Redesigning a nanobody against a bacterial acyl-CoA binding protein

The target is a bacterial acyl-CoA binding protein. Its site is a largely helical surface where hydrophobic side chains lie among polar and charged ones.

Target sequence: MSDSIENNQMELGQIQQDFEQACAKARQLPDVDPSDLLDLYALYKQAVVGDASGPRPGILDLRKQAKFDAWAAIKGMPVTEAMQSYTRRINELIEELYE

Starting nanobody: QVQLQESGGGLVQAGGSLRLSCAASGNLSEITRMGWYRQAPGKERELVASINAGGGAAYADSVKGRFTISRDNAKNTVYLQMNSLKPEDTAVYYCAAHDFGVDYFDLRSRKPKTYWGQGTQVTVSS

Here is the predicted structure of the unmutated complex.
């Protein structure tokens, strides 16, 4: 078996376990740039809730509107991809703490 | 705070079907994903299927095409339809409810927590 066929076939249990660990690590992150926060929020919501649905929040709450728009922008992303992308980004941010 | 009650396990012959149910009660406001795990004797507990609030499902490779996870949000119940059962599916099946504890724009951040049912035995005879 060549290593060319393993590039994206992790088991579901491992993917979700890594995601759970990343969620726990996220509590340790200091100030994160707002754009990274929106990206992480969107990936988290896609992974644990699924596709964005319901009415877009009104302009009276611009923070909720921005959160909804970031989440809606990744509608259709598979849950395993959302978990893996979240995990990768958290681990990258933690690695940056050593720079 | 969250209670999970599984039902529907039992003895079935190979090739048969079973439907597991998991009724959730208590404070479900922070529960966003539910899933089915299984543990065979001498083996580690493994995630079999997972479902989000919107119905998006993911499956372990060993059960794809044979098992279907679904949920009824009005009843707070999650189901696992198991078809084409094999002896290697024999295990105790556990329902799980996940609170991942993260909300980046709210001040509330909690430690992640998983709630477990007591388990239901599935035995597939050859």
């Amino acid at each position: 078996m060549s290593d060319s066929i393993e590039n994206n076939q992790m088991e579901l249990g491992q993917i979700q376990q890594d995601f759970e660990q990343a969620c726990a690590k996220a509590r340790q992150l200091p100030d994160v740039d707002p754009s990274d926060l929106l990206d992480l929020y969107a990936l988290y919501k896609q992974a644990v809730v699924g596709d964005a649905s319901g009415p877009r929040p009104g302009i009276l709450d611009l923070r909720k509107q921005a959160k909804f728009d970031a989440w809606a922008a990744i509608k259709g992303m598979p849950v395993t991809e959302a978990m893996q992308s979240y995990t990768r980004r958290i681990n990258e941010l933690i690695e940056e703490l050593y720079e | 705070q969250v209670q999970l009650q599984e039902s529907g396990g039992g003895l079935v012959q190979a090739g048969g079907s079973l439907r597991l149910s998991c009724a959730a009660s208590g404070n479900l406001s922070e529960i966003t994903r539910m899933g089915w795990y299984r543990q065979a004797p001498g083996k580690e507990r493994e995630l079999v299927a997972s479902i989000n609030a919107g119905g998006g499902a993911a499956y372990a490779d060993s059960v794809k095409g044979r098992f279907t996870i679904s949920r009824d949000n009005a009843k707070n119940t999650v189901y696992l339809q198991m078809n084409s059962l094999k002896p290697e599916d024999t295990a105790v099946y556990y329902c799980a409810a996940h609170d991942f504890g993260v909300d980046y724009f709210d001040l509330r951040s909690r430690k992640p927590k998983t709630y477990w049912g007591q388990g239901t035995q599935v035995t597939v005879s050859s």

Nothing here is measured experimentally; all structures and binding effects are computational predictions. Residues are numbered sequentially along each chain, not by an antibody scheme.

In the starting model, the nanobody's CDR1 and CDR2 loops meet target Ala47, Val48 and Val49, while its framework lies against target Leu12 and Gln16. CDR3 covers the surface around target Cys23 and Tyr44. Each step makes replacements in the parent sequence, meaning the best design so far.

1. With p.Asp103Trp and p.Arg110Glu, the modelled complex seems more loosely bound. In the parent CDR3, Asp103 has no lasting contact and Arg110 only grazes target Arg27. The variant, with its added bulk and reversed charge, cannot be placed reliably, so contacts do not explain the loss. The parent sequence stays.

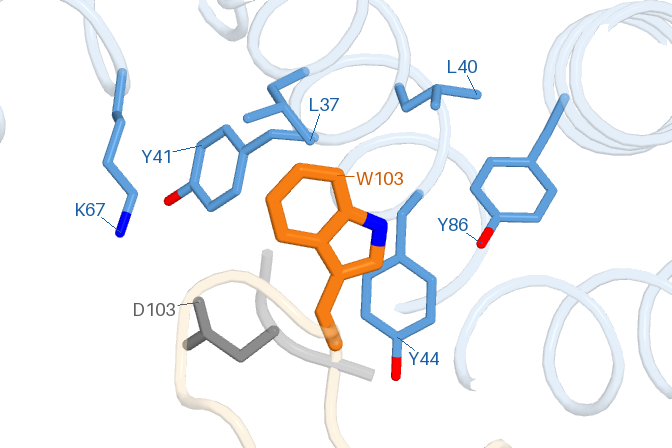
The p.Asp103Trp replacement near target Leu37, Tyr41 and Tyr44, with the old side chain gray, the new one orange and target residues blue. Each close-up shows one of several predicted models, with close polar atoms joined by dashes; the discussion ignores those that don't recur across predictions.

2. With p.Gly54His and p.Phe100Ala in place, predicted binding is weaker than for the parent sequence. Gly54 in CDR2 forms a backbone hydrogen bond with target Val49, and Phe100 in CDR3 rests among target Phe19, Glu20, Cys23, Tyr44 and Val48. The variant has no dependable model. Removing the ring may uncover this mostly hydrophobic patch, or histidine may disturb CDR2. Neither is kept.

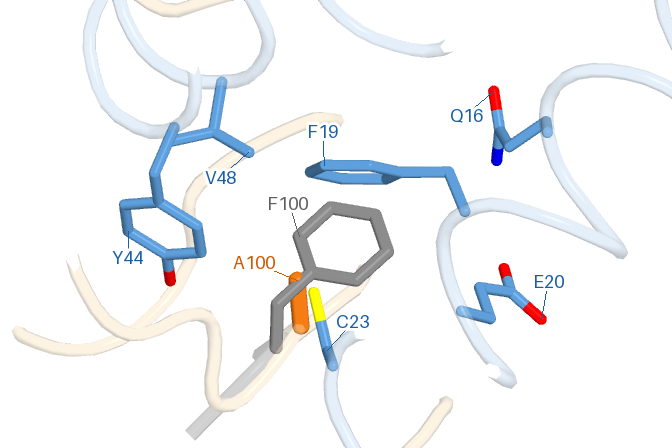
The p.Phe100Ala replacement, laid onto the parent pose, with target Phe19, Cys23, Tyr44 and Val48.

3. Carrying p.Ile31Glu and p.Asp103Asn, the nanobody is predicted to bind far better than the parent sequence. Ile31 in CDR1 has no persistent partner, whereas Glu31 forms a salt bridge with target Lys45 and touches Val48. Binder position 103 remains unengaged. Elsewhere, binder Asn52 gains a hydrogen bond to the target Gln46 backbone, while binder Thr32 and Pro112 lose their packing. The charge pair is a plausible cause, although the replacements are not tested separately. Both are carried forward.

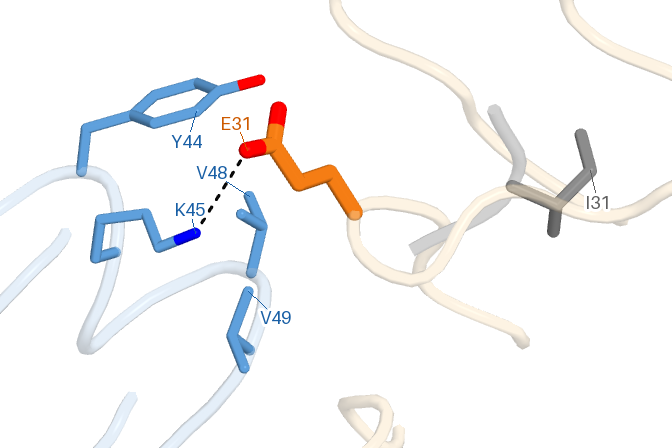
The p.Ile31Glu replacement beside target Lys45 and Val48, with the old binder laid onto the new pose.

4. Following p.Glu31Lys and p.Tyr59Leu, the complex is predicted to be much less stable. Binder Lys31 loses the salt bridge to target Lys45 and only skims Tyr44, Val48 and Val49. Position 59 in CDR2 brushes target Leu12 with either side chain. Since both isoleucine and lysine at 31 accompany poorer results than glutamate, negative charge probably matters here. The parent sequence is retained.

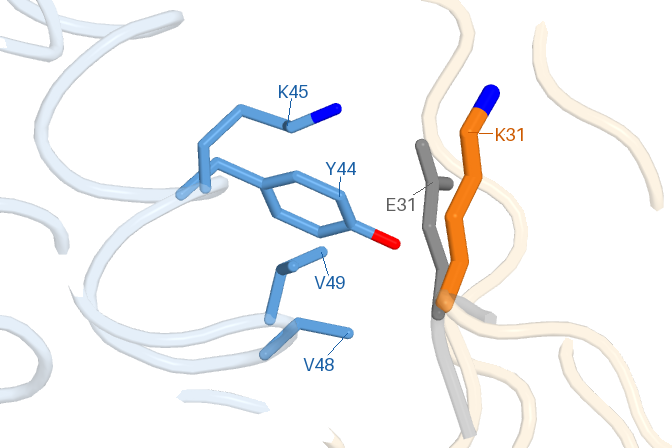
The p.Glu31Lys replacement with target Tyr44, Lys45, Val48 and Val49.

5. With p.Ser50Lys, p.Tyr59Lys and p.Ser109Gly, the computed complex seems far more loosely bound. In the parent, Ser50 of CDR2 hydrogen-bonds to target Gln16, while Tyr59 and CDR3 Ser109 lightly touch target Leu12 and Arg27, respectively. No reliable arrangement emerges for the variant. A long, charged lysine may fit poorly where serine sits, but the other changes could contribute. All are discarded.

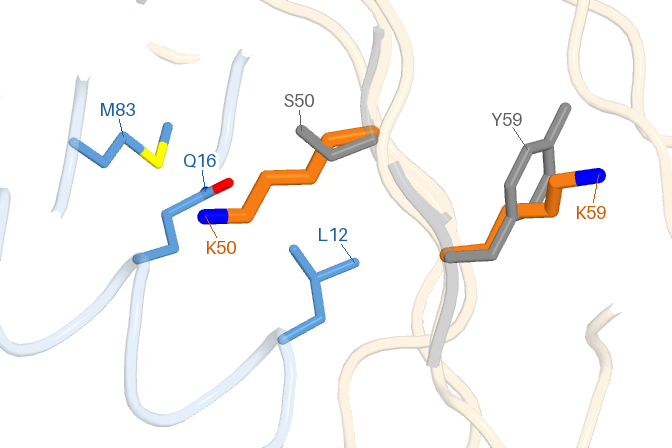
The p.Ser50Lys and p.Tyr59Lys replacements, laid onto the parent pose, with target Leu12, Gln16 and Met83.

6. With p.Arg33Tyr and p.Phe105Leu in place, predicted binding is much stronger than for the parent sequence. In CDR1, Tyr33 gives up arginine's hydrogen bond to the target Ala47 backbone, keeps contact with Val48 and Met83, and adds Gln16 and Val79. An aromatic ring may suit this largely nonpolar surface better than a charge does. In CDR3, Leu105 retains target Leu37 and Lys67 but loses Leu38, Tyr41 and a backbone hydrogen bond to Arg63. This variant becomes the parent sequence.

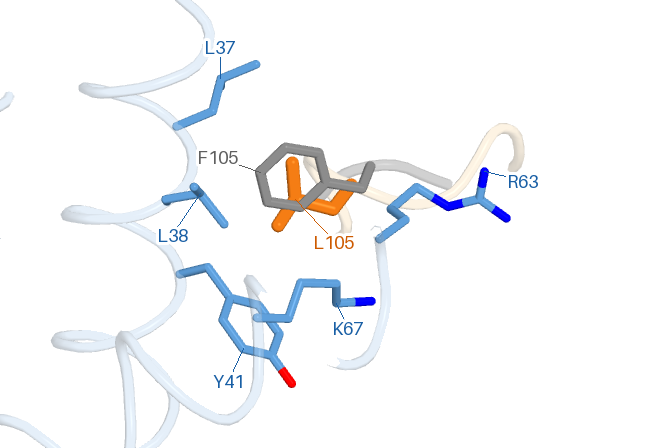
The p.Phe105Leu replacement among target Leu37, Leu38, Tyr41, Arg63 and Lys67.

7. Carrying p.Gly56Tyr and p.Val102Tyr, the nanobody is expected to bind worse than the parent sequence. Gly56 in CDR2 hardly reaches target Val79, whereas Tyr56 meets target Gly50 and hydrogen-bonds to Asp51. Tyr102 in CDR3 adds target Ala26 and Tyr86 to valine's contacts with Cys23 and Tyr44. However, binder Tyr104 loses its hydrogen bond and packing with target Tyr86, suggesting that the new ring competes with its neighbor. Both replacements are dropped.

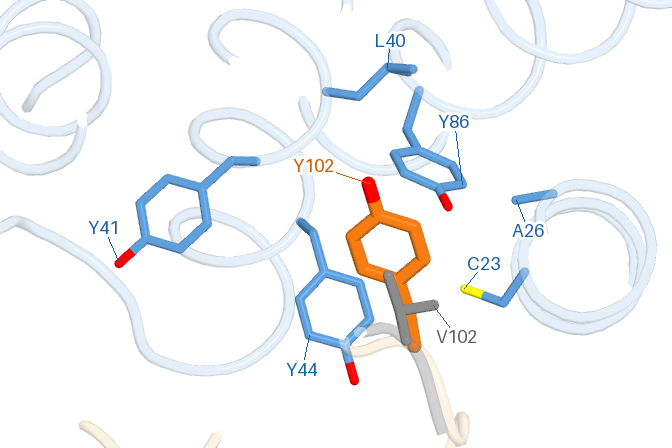
The p.Val102Tyr replacement with target Cys23, Ala26, Tyr44 and Tyr86.

8. Following p.Ala58Ser and p.Leu105Phe, the modelled complex is about equally stable. Position 58 in CDR2 lies against target Leu12 either way, and binder Phe105 regains target Leu38 and Tyr41 without evident benefit. Unless serine masks an effect, this reversal points to Tyr33 as the main source of the gain in step 6. The parent sequence is unchanged.

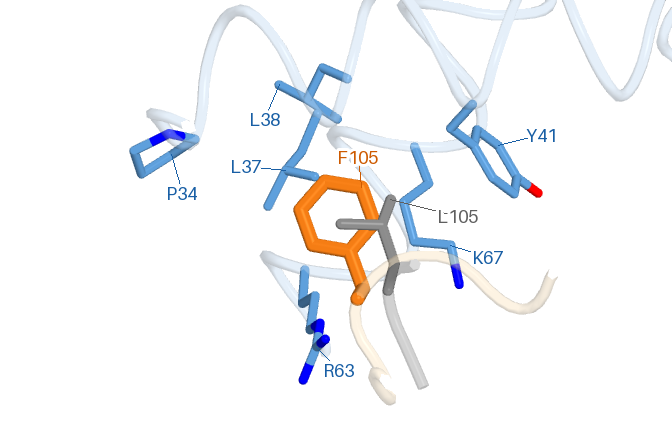
The p.Leu105Phe replacement with target Leu37, Leu38, Tyr41 and Lys67.

9. With p.Tyr33Thr and p.Asn52Ile, the predicted complex seems more loosely bound. The short binder Thr33 loses target Val79 and Met83 and scarcely reaches Gln16 and Val48. In CDR2, Ile52 touches target Ala47, Val48, Val49 and Val79, but cannot reproduce asparagine's hydrogen bond to the Ala47 backbone. The backbone bond between binder Ala53 and target Val48 also disappears. The added nonpolar contact apparently does not repay these losses, and the parent sequence stays.

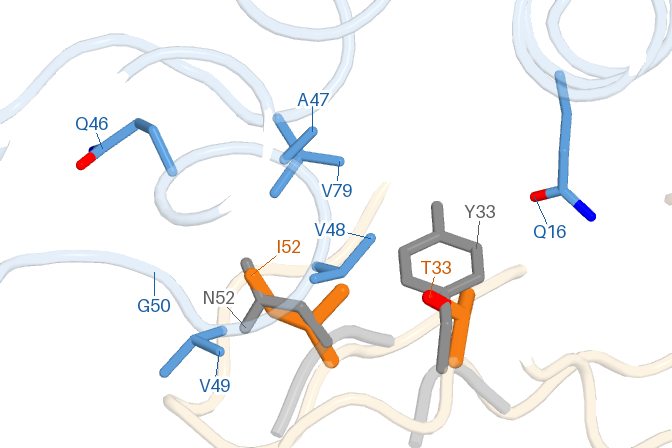
The p.Asn52Ile and p.Tyr33Thr replacements with target Gln16, Ala47, Val48, Val49 and Val79.

10. With p.Gly54Ala, p.Gly56Leu and p.Arg110Gln in place, computed binding is far weaker than for the parent sequence. Binder Ala54 keeps the backbone bond to target Val49, and Leu56 only grazes target Gly50 and Val79. Binder Gln110 loses the backbone hydrogen bond that Arg110 makes to target Arg27. These modest changes hardly explain so large a drop; perhaps CDR2 needs backbone shapes that glycine adopts most easily. None is kept.

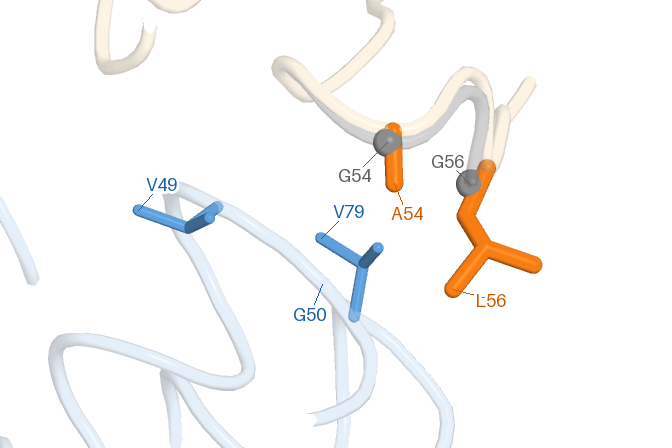
The p.Gly54Ala and p.Gly56Leu replacements with target Val49, Gly50 and Val79.

11. Carrying p.Asn52Leu, p.Val102Tyr and p.Leu105Tyr, the nanobody is predicted to bind far worse than the parent sequence. Its placement is uncertain, so only the old contacts offer clues. Leucine cannot replace the side-chain hydrogen bond from binder Asn52 to the target Ala47 backbone. The tyrosines may also crowd CDR3, where Val102 meets target Cys23 and Tyr44, and Leu105 meets target Leu37 and Lys67. The variant is set aside.

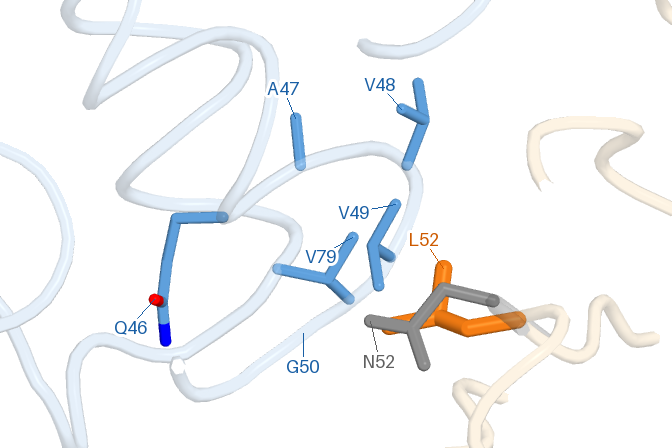
The p.Asn52Leu replacement near target Gln46, Ala47, Val48 and Val49.

12. Following p.Glu30Asp, p.Val102Pro and p.Tyr104Phe, the complex is predicted to be more stable. Position 30 in CDR1 stays peripheral, and Pro102 gives up valine's contacts. Binder Phe104, lacking tyrosine's hydroxyl, leaves target Ala26 and Tyr86 for Cys23, Arg27 and Tyr44, with a backbone hydrogen bond to Arg27. Binder Glu31 gains a hydrogen bond to target Tyr44, although binder Tyr37 and His98 lose theirs to target Gln16. Proline may reshape the loop so that phenylalanine covers the vacated surface. All three enter the parent sequence.

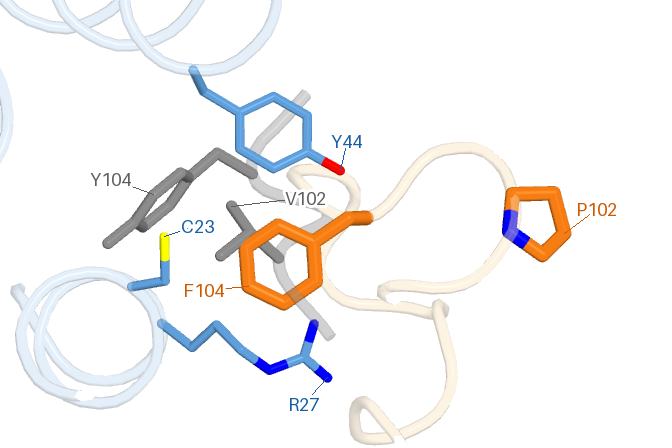
The p.Tyr104Phe and p.Val102Pro replacements by target Cys23, Arg27 and Tyr44, with the old binder laid onto the new pose.

13. With p.Ala58Met, p.Phe104Trp and p.Ser109Gln, the modelled complex seems about as tightly bound as before. Binder Met58 keeps target Leu12 and extends to Val79, Thr80 and Met83. Binder Trp104 shifts to target Tyr41, Tyr44 and Lys45, while Gln109 trades serine's hydrogen bonds to target Arg27 for contact with Tyr44. New packing may simply offset the lost hold on Arg27. The parent sequence is retained.

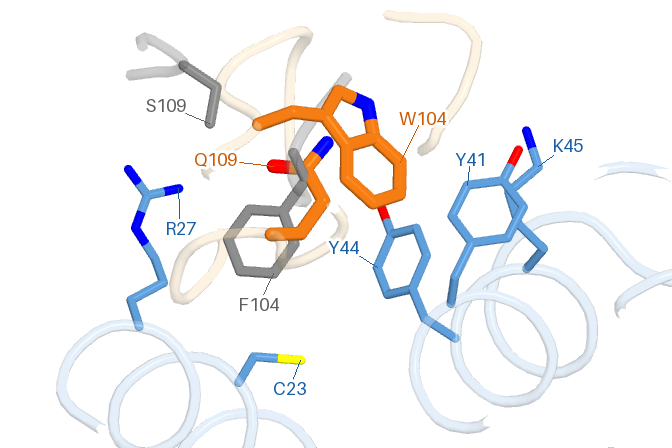
The p.Phe104Trp and p.Ser109Gln replacements with target Cys23, Arg27, Tyr41, Tyr44 and Lys45.

14. With p.Asn52Tyr, p.Tyr59Trp and p.Phe104Tyr in place, expected binding is much weaker than for the parent sequence. The variant yields no trustworthy pose. In the parent, Asn52 hydrogen-bonds to the backbone of target Gln46 and Ala47, a close fit that a bulky ring probably disrupts. The changes at binder 59, near target Leu12, and binder 104, against target Cys23, may add to the loss. None is carried forward.

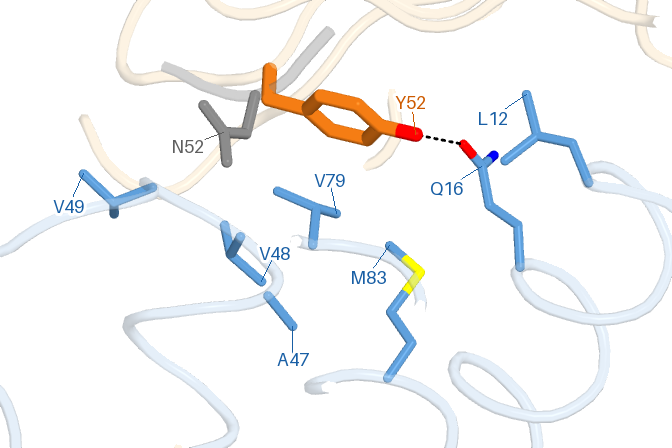
The p.Asn52Tyr replacement near target Ala47, Val48, Val49 and Val79.

15. Carrying p.Ser50Arg and p.His98Asn, the nanobody is predicted to bind worse than the parent sequence. Binder Arg50 still hydrogen-bonds to target Gln16, and also reaches Leu12, Val79 and the Ala47 backbone. In CDR3, Asn98 replaces packing against target Glu20 with a hydrogen bond. Yet binder Asn52 loses its bond to target Ala47, and binder Tyr33 loses target Met83. Arginine may displace useful neighbors, in keeping with the lysine result in step 5. The parent sequence stays.

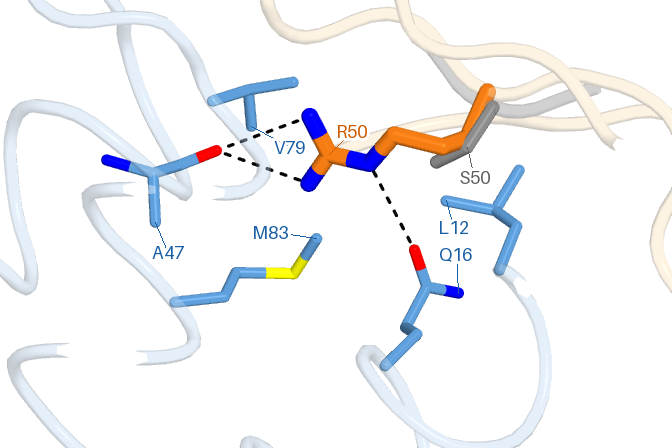
The p.Ser50Arg replacement with target Leu12, Gln16, Ala47, Val79 and Met83.

16. Following p.Thr32Gly and p.Tyr59His, the computed complex is about equally stable. In CDR1, Gly32 turns a glancing contact with target Val48 into a backbone hydrogen bond, while His59, like tyrosine, only brushes target Leu12. Binder Ser109 loses its bonds to target Arg27, and binder His98 its packing against target Glu20, perhaps cancelling the gain. Neither replacement is adopted.

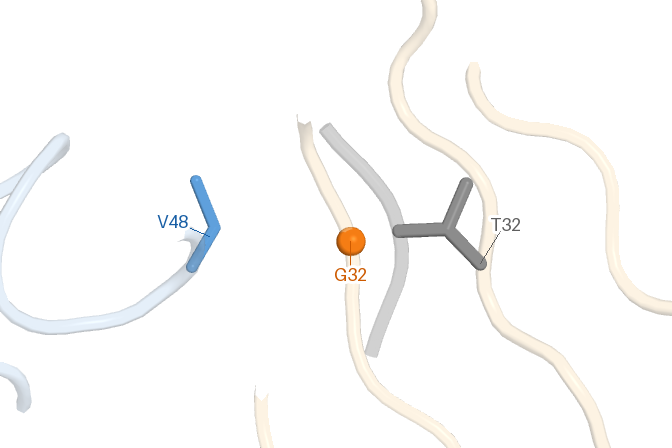
The p.Thr32Gly replacement beside target Val48.

The best design is the one from step 12, predicted to bind far better than the starting nanobody, with a confidently modelled interface. It carries p.Glu30Asp, p.Ile31Glu, p.Arg33Tyr, p.Val102Pro, p.Asp103Asn, p.Tyr104Phe and p.Phe105Leu.

Final sequence: QVQLQESGGGLVQAGGSLRLSCAASGNLSDETYMGWYRQAPGKERELVASINAGGGAAYADSVKGRFTISRDNAKNTVYLQMNSLKPEDTAVYYCAAHDFGPNFLDLRSRKPKTYWGQGTQVTVSS

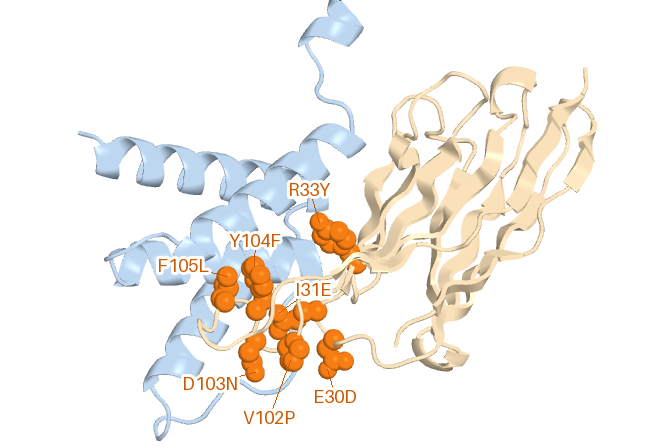
The whole final complex, with the target pale blue, the binder pale orange and side chains that differ from the start as orange spheres.

Against this target, the predictions favor a CDR1 with glutamate at 31, facing target Lys45, and tyrosine at 33, covering target Val48 and Met83. In CDR2 they favor a small polar residue at 50 for target Gln16, asparagine at 52 for the target Gln46 and Ala47 backbone, and probably glycines at 54 and 56. In CDR3 they favor aromatic rings at 100 and 104 around target Cys23 and Tyr44, accompanied by proline at 102. Binder positions 32 and 58 appear tolerant, and 105 accepts leucine or phenylalanine.

The predictions disfavor lysine at binder 31, long basic side chains at 50, hydrophobic or aromatic ones at 52, small ones at 33 or 100, and tyrosine at 102. Because replacements come in groups, each preference is an inference. Across the site, extra contacts bring no predicted gain when they come from bulky side chains that appear to displace well-placed neighbors.